Mutations in a minibinder against anaerobic ribonucleoside-triphosphate reductase-activating protein

The target is a bacterial anaerobic ribonucleoside-triphosphate reductase-activating protein.

Target sequence: MPEKDKHGIVQPSPCEWSGAALSQGYVADYKPFNFVDGEGVRCSLYVSGCPFRCPGCYNRAAQSFKYGTPYTQELEEKILTDLAQPYVAGLSLLGGEPFLNTPILIPLAKRVRDTFGADKTIWVWSGYTHEQLLTDTPDKRELLDLCDVLVDGPFIESLYHHDLAFRGSKNQRIIHLRAK

Starting binder, the first parent: MTEKERAEERLKEALQERLRELGARGGKEGINKKAYLNLIATLYKFGLDKVAEEIEEFYDELMAELAQ

In silico complex, binder last:
């Protein structure tokens, strides 16, 4: 049985999970004009696969790495088109665990940077803490370096509060990764 | 209908669908008020006044329904 912490969450050993090993290239959902996943109106991409198994997880189906539909070039072009709208502040990466879908997300994030520079921000949500991401597999650091804001930490049901903007539980932090 | 009007209609429909989805999942508390107010401010900032007004009306109706 995988080891669980005091909150019932599966916690990996360092470098135990990687995007290269686990990603199946599936997305659970895409929402082009979302207002609850970061500041402003944002394009939200929900990737599939999350081995943390947080009790009370909002979307248990998205824990499966093969839930949803394959990430396609057609979807990527749609995301870039939607991001080009002047009222869209940027891209939000969520779903299962974005840092375990680095084979899709690193190329996408690079393309967003190449196309829009700093005009569109990238926010990412993770069950990993910032500290864990900095000392894990190299693909996680590569994705992190492409993002502007990290919302870190697993969902902890006993710390849930409906008034929290952009996070589900009080343990999670909104971390700005880039200087002005 | 112009291309601009079609784009605004698609934006409005997407926002309404998201509001319904959040309300269905979590009721009145499923829609974070601060995020909602930020959305409305963004729409007015970018000159999308008609969209903003329609979303405000839709929101008010949805919140009244969720209160029942």
């Amino acid at each position: 049985m995988p080891e669980k912490d005091k909150h019932g969450i599966v916690q990996p050993s360092p470098c135990e999970w990687s995007g290269a090993a686990l990603s199946q290239g599936y997305v659970a959902d895409y929402k082009p004009f979302n207002f609850v996943d970061g500041e402003g109106v944002r394009c939200s991409l929900y990737v599939s696969g999350c081995p943390f198994r947080c009790p009370g997880c909002y979307n248990r189906a998205a824990q499966s790495f093969k839930y949803g539909t394959p990430y396609t070039q057609e979807l990527e072009e749609k995301i870039l088109t939607d991001l080009a709208q002047p009222y869209v502040a940027g891209l939000s990466l969520l779903g299962g665990e974005p840092f375990l879908n680095t084979p899709i997300l690193i190329p996408l994030a690079k393309r967003v940077r190449d196309t829009f520079g700093a005009d569109k921000t990238i926010w990412v949500w993770s069950g990993y803490t910032h500290e864990q991401l900095l000392t894990d597999t190299p693909d996680k650091r590569e994705l992190l370096d492409l993002c502007d804001v990290l919302v870190d930490g697993p969902f902890i049901e006993s710390l849930y509060h409906h008034d929290l903007a952009f996070r589900g539980s009080k343990n999670q932090r909104i971390i700005h990764l880039r200087a002005k | 209908m112009t291309e601009k009007e079609r784009a605004e209609e698609r934006l409005k429909e997407a926002l309404q669908e998201r509001l319904r989805e959040l309300g269905a999942r979590g009721g009145k508390e499923g829609i974070n008020k601060k995020a909602y107010l930020n959305l409305i401010a963004t729409l007015y900032k970018f000159g999308l006044d008609k969209v903003a007004e329609e979303i405000e009306e839709f929101y008010d109706e949805l919140m009244a329904e969720l209160a029942q």

All structures and outcomes here are computed predictions, and none has been measured.

Variant L19A+L39D replaces two binder leucines, in helices 1 and 2, that both rest against target Phe35. Compared with the parent, its predicted binding is far weaker. The variant cannot be placed reliably on the target, so its contacts are unknown. Shrinking one leucine and charging the other probably spoils the nonpolar cover around the aromatic ring.

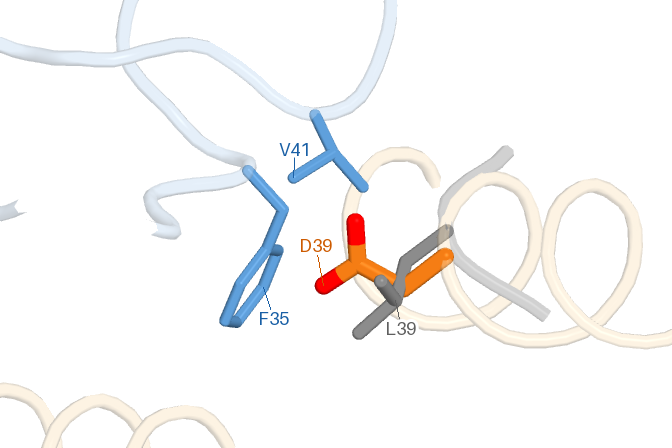
L39D near target Phe35 and Val41, overlaid on the parent's pose, with the old side chain gray, the new one orange and target residues blue. These views use one predicted model apiece and draw its polar contacts as dashes; the discussion ignores those that don't recur across predictions.

F46H+L62Y changes binder Phe46, which meets target Pro86 and Tyr87 from helix 2, and Leu62 in helix 3, which has no stable contact. This variant is predicted to be about as effective a binder as the parent, and is not kept. His46 retains only the Tyr87 contact, suggesting that a smaller, more polar ring suffices here.

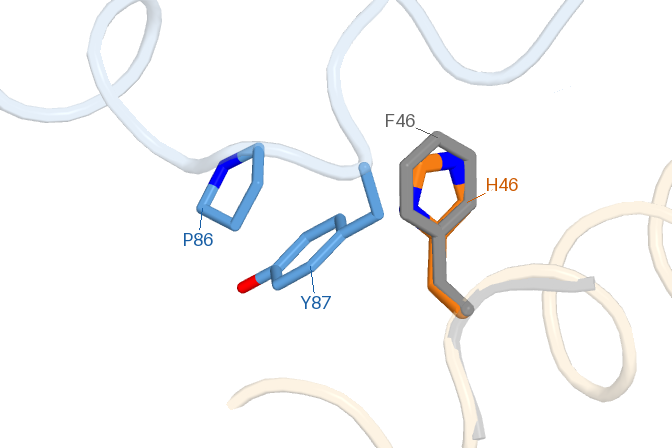
F46H beside target Pro86 and Tyr87.

K34E+L48V reverses the charge of binder Lys34, a helix 2 residue without a stable contact, and shortens loop residue Leu48, which lies against target Tyr87. The pair is modelled as affinity-enhancing and becomes the parent. Neither new side chain holds a steady contact, and binder Glu29 and Ala35 lose their packing against target His162 and Val36, respectively. The contacts do not explain the gain.

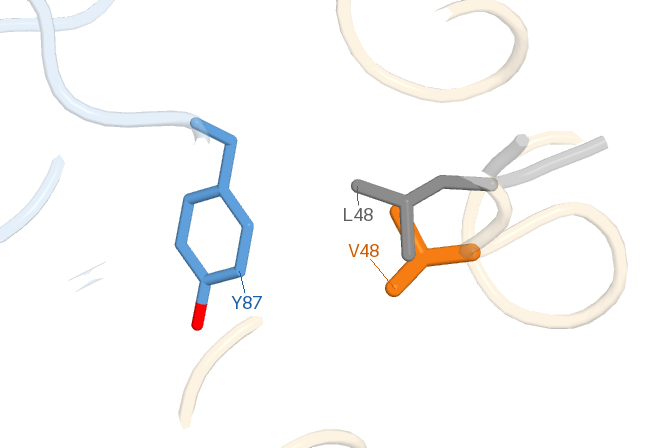
L48V beside target Tyr87.

In R18S+F46I, the binder gives up Phe46, next to target Pro86 and Tyr87, and Arg18 of helix 1, which lies against target Lys31 and Phe35 and hydrogen-bonds to Asn34. Predicted binding versus the parent is much weaker. Ser18 keeps only Phe35 and Ile46 only Tyr87. The binder shifts, making some new contacts but drawing its Leu11 and Leu15 off target Phe33. Arginine's reach and hydrogen bond may anchor the helix despite the like charge of Lys31, though Ile46 could share the blame.

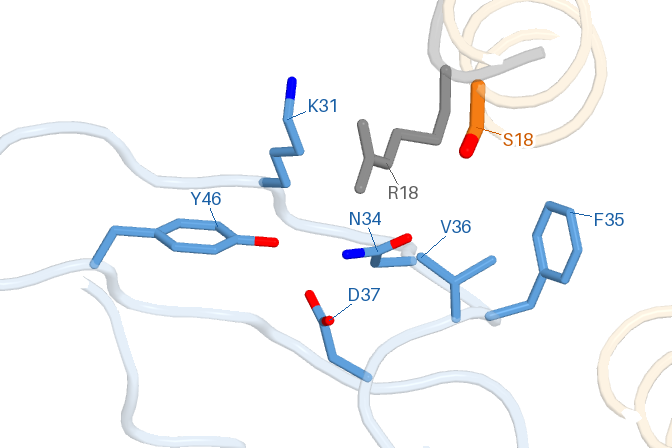
R18S among target Lys31, Asn34, Phe35, Val36, Asp37 and Tyr46.

K4R+F46H alters binder Lys4, which has no stable contact in helix 1, and the ring facing target Pro86 and Tyr87. The variant is expected to bind about as well as the parent, which stays. His46 touches both residues and hydrogen-bonds to the Pro86 backbone. That bond may simply offset the cost of taking a polar ring out of water.

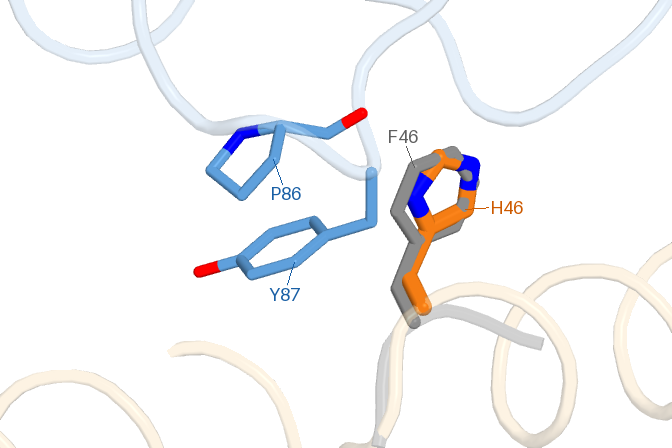
F46H with target Pro86 and Tyr87.

K28R+F46H pairs the same swap beside target Pro86 and Tyr87 with a mutation of binder Lys28, a loop residue with no lasting contact. It is computed to be affinity-preserving and is not carried forward. His46 again touches both residues and bonds to the Pro86 backbone, while Arg28 finds no partner. Histidine appears interchangeable with phenylalanine here.

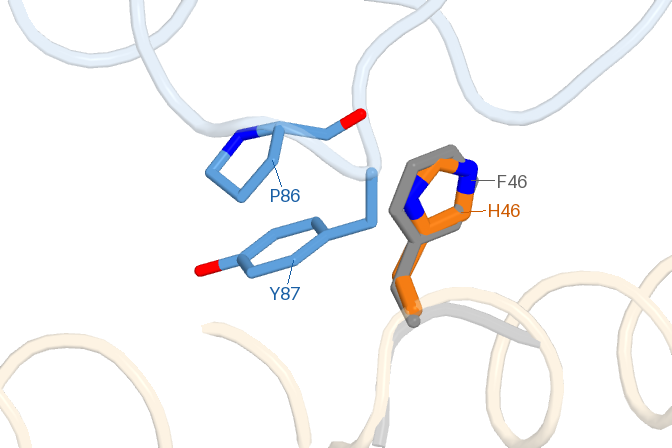
F46H next to target Pro86 and Tyr87.

L15F+E29K enlarges binder Leu15, which contacts target Phe33 from helix 1, and reverses the charge of loop residue Glu29, currently without a steady contact. Against the parent, predicted binding is weaker. Phe15 reaches target Phe33, Asn34, Phe35 and Val41, and Lys29 grazes target His162. Touching more residues need not mean a better fit: the ring may crowd the interface, or the positive charge may be unwelcome.

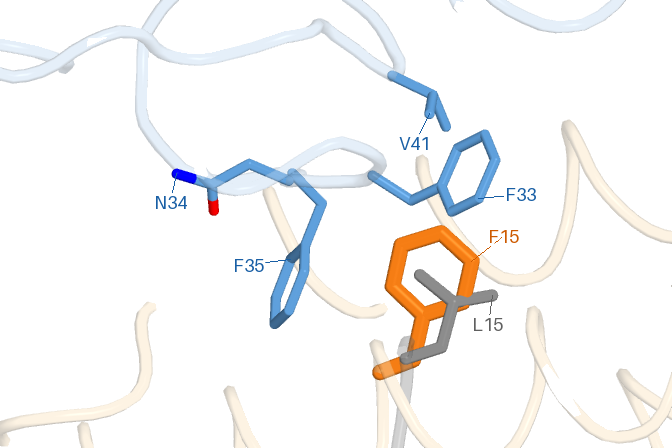
L15F among target Phe33, Asn34, Phe35 and Val41.

E29K+T42E combines that charge reversal with a mutation of binder Thr42, which brushes target Val41 and Tyr87 from helix 2. The variant is predicted to be a weaker binder than the parent. Neither new residue makes a stable contact, and binder Leu15 leaves target Phe33. A carboxylate probably suits this largely nonpolar patch poorly, although Lys29, common to this variant and the previous one, is also suspect.

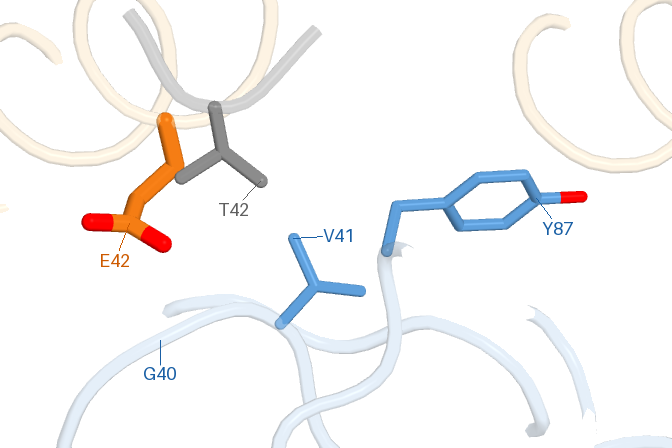
T42E near target Gly40, Val41 and Tyr87.

L11V+T42L shortens binder Leu11, which spans target Phe33 and Tyr87 from helix 1, and enlarges the lightly engaged Thr42. The pair is modelled as strongly affinity-lowering. Val11 still touches both rings and Leu42 presses against target Val41, so the contacts alone do not explain the drop. Valine may fit more loosely and favor the helix less, or leucine may be too bulky at position 42.

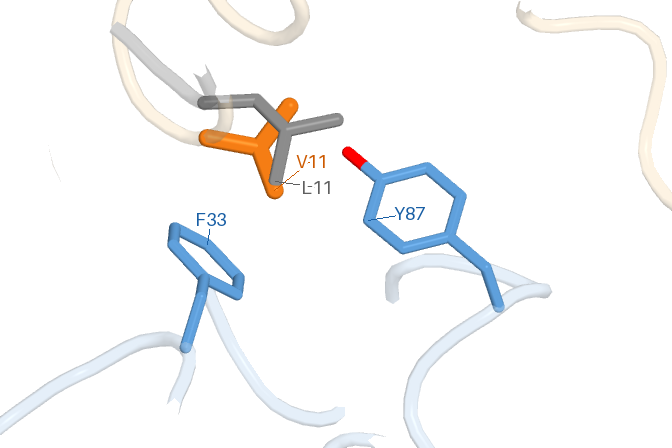
L11V with target Phe33 and Tyr87.

T42S+F46H removes a methyl group from binder Thr42, at the edge of target Val41 and Tyr87, and replaces the ring beside target Pro86 and Tyr87. Predicted binding versus the parent is stronger, and both mutations are kept. Ser42 skims target Gly40 and Val41, and His46 rests on Tyr87. In the binder's loop, Glu29 regains target His162 and Asn32 hydrogen-bonds to the backbones of target His162 and Asp163, while binder Leu15 loses its packing on target Phe33. Since earlier F46H variants are neutral, serine is the likelier cause, perhaps by letting the binder settle closer.

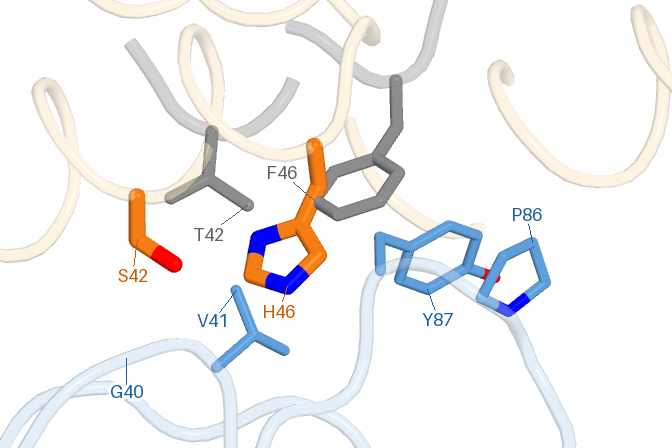
T42S and F46H with target Gly40, Val41, Pro86 and Tyr87.

A7N+E29D changes binder Ala7, a helix 1 residue just within reach of target Gln85 and Tyr87, and Glu29, which lies on target His162. The variant is computed to be affinity-preserving, and the parent stays. Asn7 hydrogen-bonds to Gln85 and makes a backbone hydrogen bond with Tyr87, while Asp29 keeps His162. The new bonds may do little more than replace bonds to water.

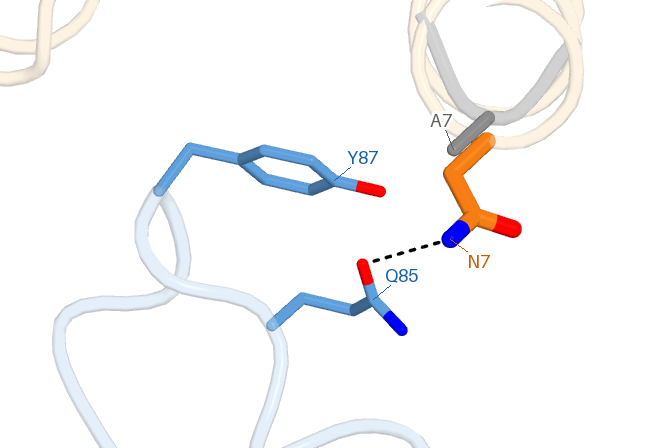
A7N beside target Gln85 and Tyr87.

A14I+E21L alters two residues of binder helix 1: Ala14, which sits against target Phe33, and Glu21, which forms a salt bridge with target Lys31. The variant is expected to be a far weaker binder than the parent. Ile14 still meets Phe33, but Leu21 has no stable contact, and binder Arg18 loses its hydrogen bond to target Asn34. Glu21 probably offsets the neighboring positive charges of Arg18 and Lys31, and isoleucine may also push the helix outward.

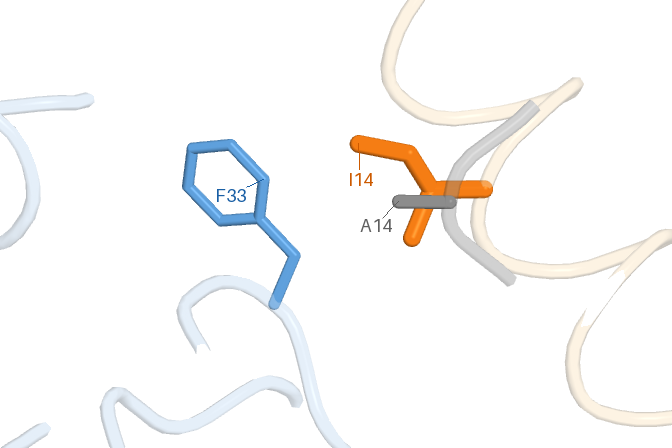
A14I beside target Phe33.

R10I+L19M replaces binder Arg10, which has no steady contact in helix 1, and Leu19, which rests on target Phe35. The pair is modelled as affinity-enhancing and becomes the parent. Ile10 grazes target Phe33 and Met19 keeps Phe35, while binder Ile31 joins it on that ring and binder Leu22 picks up target Val36. Flexible methionine may let this nonpolar cluster close more snugly, but its effect is not separated from that of Ile10.

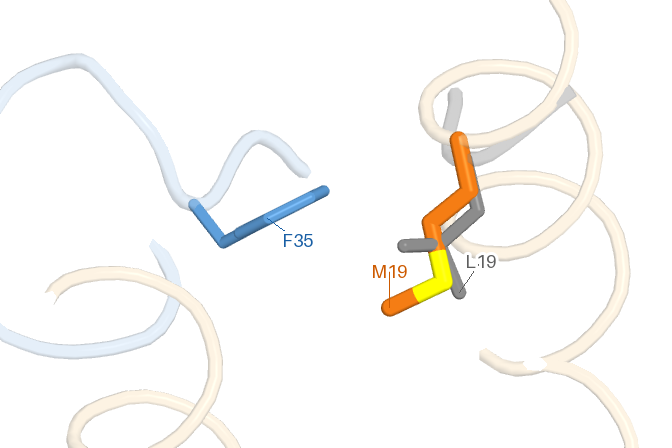
L19M beside target Phe35.

L15A+M19L trims binder Leu15, now only lightly touching target Phe33 and Phe35, and returns Met19, on Phe35, to leucine. Compared with the parent, predicted binding is far weaker. No dependable complex emerges. Because earlier parents dock with Leu19, suspicion falls mainly on Ala15. Leucine at position 15 may fill space that supports the interface or the binder's fold, despite its slight contacts.

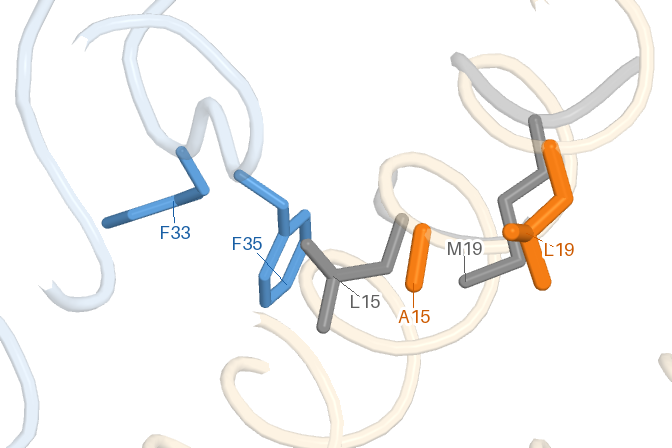
L15A and M19L with target Phe33 and Phe35.

L22R+I31Q puts polar side chains in place of binder Leu22, which covers target Phe35 and Val36 from helix 1, and loop residue Ile31, also on Phe35. The variant is predicted to be a much weaker binder than the parent. Its placement is too uncertain to assign contacts. A charge and an amide are probably poor replacements for hydrocarbon around this ring.

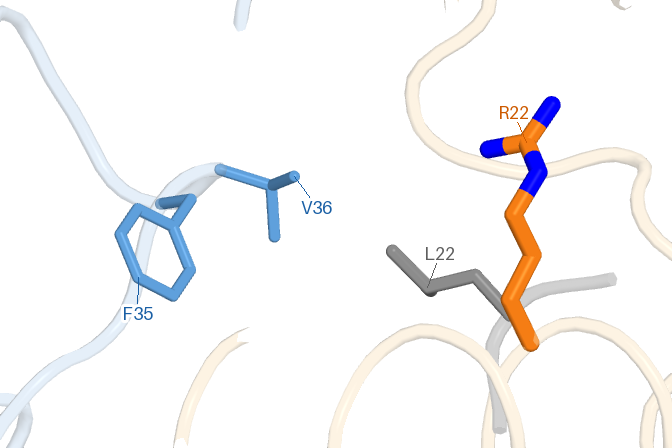
L22R near target Phe35 and Val36.

A7N+S42T changes binder Ala7, lightly touching target Gln85 and Tyr87, and Ser42, lightly touching target Gly40 and Val41. The pair is computed to be affinity-lowering. Asn7 makes a backbone hydrogen bond with Tyr87, and Thr42 presses on Gly40. Some contacts appear elsewhere, but binder Leu11 loses target Val41 and binder Asn38 loses target Glu39. As A7N is tolerated alongside E29D, the restored methyl group is the likelier cause, consistent with tight space at position 42.

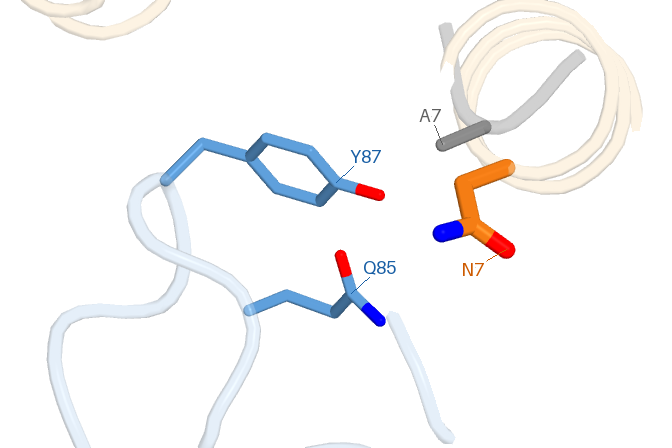
A7N with target Gln85 and Tyr87.

A7V+R18H enlarges binder Ala7, at the fringe of target Gln85 and Tyr87, and replaces Arg18, the partner of target Lys31, Asn34 and Phe35. Predicted binding versus the parent is far weaker. The variant has no reliable bound position. Histidine, like serine before it, probably cannot match arginine's reach, though valine may contribute to the loss.

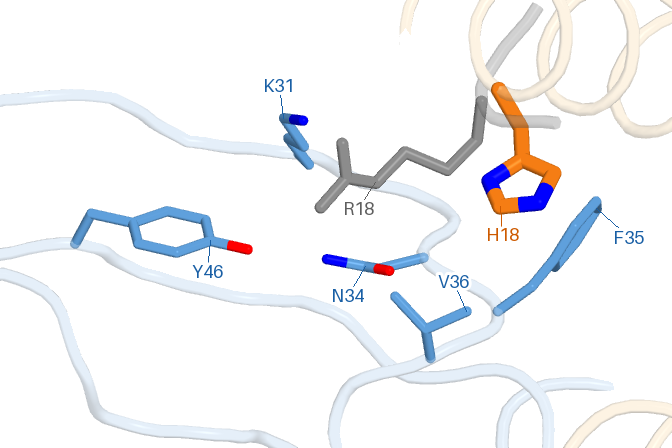
R18H among target Lys31, Asn34, Phe35, Val36 and Tyr46.

A7V+M19G makes the same change near target Gln85 and Tyr87 and removes the side chain of binder Met19 from target Phe35. The variant is expected to be a much weaker binder than the parent. Its contacts cannot be assigned with confidence. Glycine likely leaves a cavity and loosens helix 1, but Val7 is never tested alone and cannot be cleared.

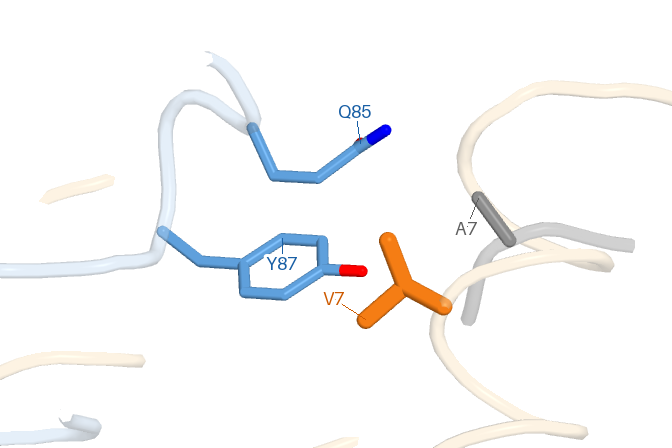
A7V near target Gln85 and Tyr87, overlaid on the parent's pose.

The best design overall carries R10I+L19M+K34E+T42S+F46H+L48V. It is predicted to bind far more strongly than the starting binder, with a confidently modelled interface.

Final sequence: MTEKERAEEILKEALQERMRELGARGGKEGINKEAYLNLIASLYKHGVDKVAEEIEEFYDELMAELAQ

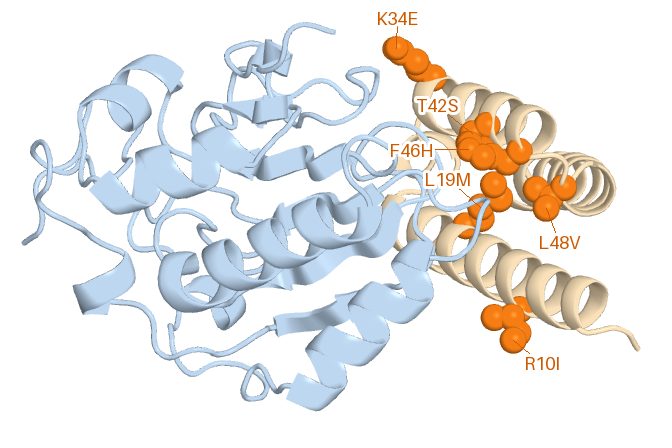
The final complex, with the target pale blue, the binder pale orange and side chains that differ from the start as orange spheres.

The predictions favor a binder that wraps the target's aromatic loop residues in nonpolar side chains. Binder Met19, Leu22, Ile31 and Leu39 surround target Phe35, while binder Leu11 and Ala14 cover target Phe33, with Leu15 as likely support. Target Tyr87 meets binder Leu11, His46 and, in the final complex, Val48. Either histidine or phenylalanine appears to serve at position 46.

The favored polar residues are binder Arg18, bonded to target Asn34, and binder Glu21, paired with target Lys31. Binder Asn32 bonds to the target backbone from His162 to Leu164, and binder Asn38 to that of Gly40, though neither asparagine is tested by mutation. Small serine is the preferred residue at binder position 42.

Because the mutations come in pairs, individual penalties are inferred. The predictions argue against charges or cavities around target Phe35 and, on the binder, against shortening Leu11 or Arg18, resizing Ala14 or Leu15, removing the Glu21 salt bridge, placing lysine at position 29, and adding bulk or charge at position 42.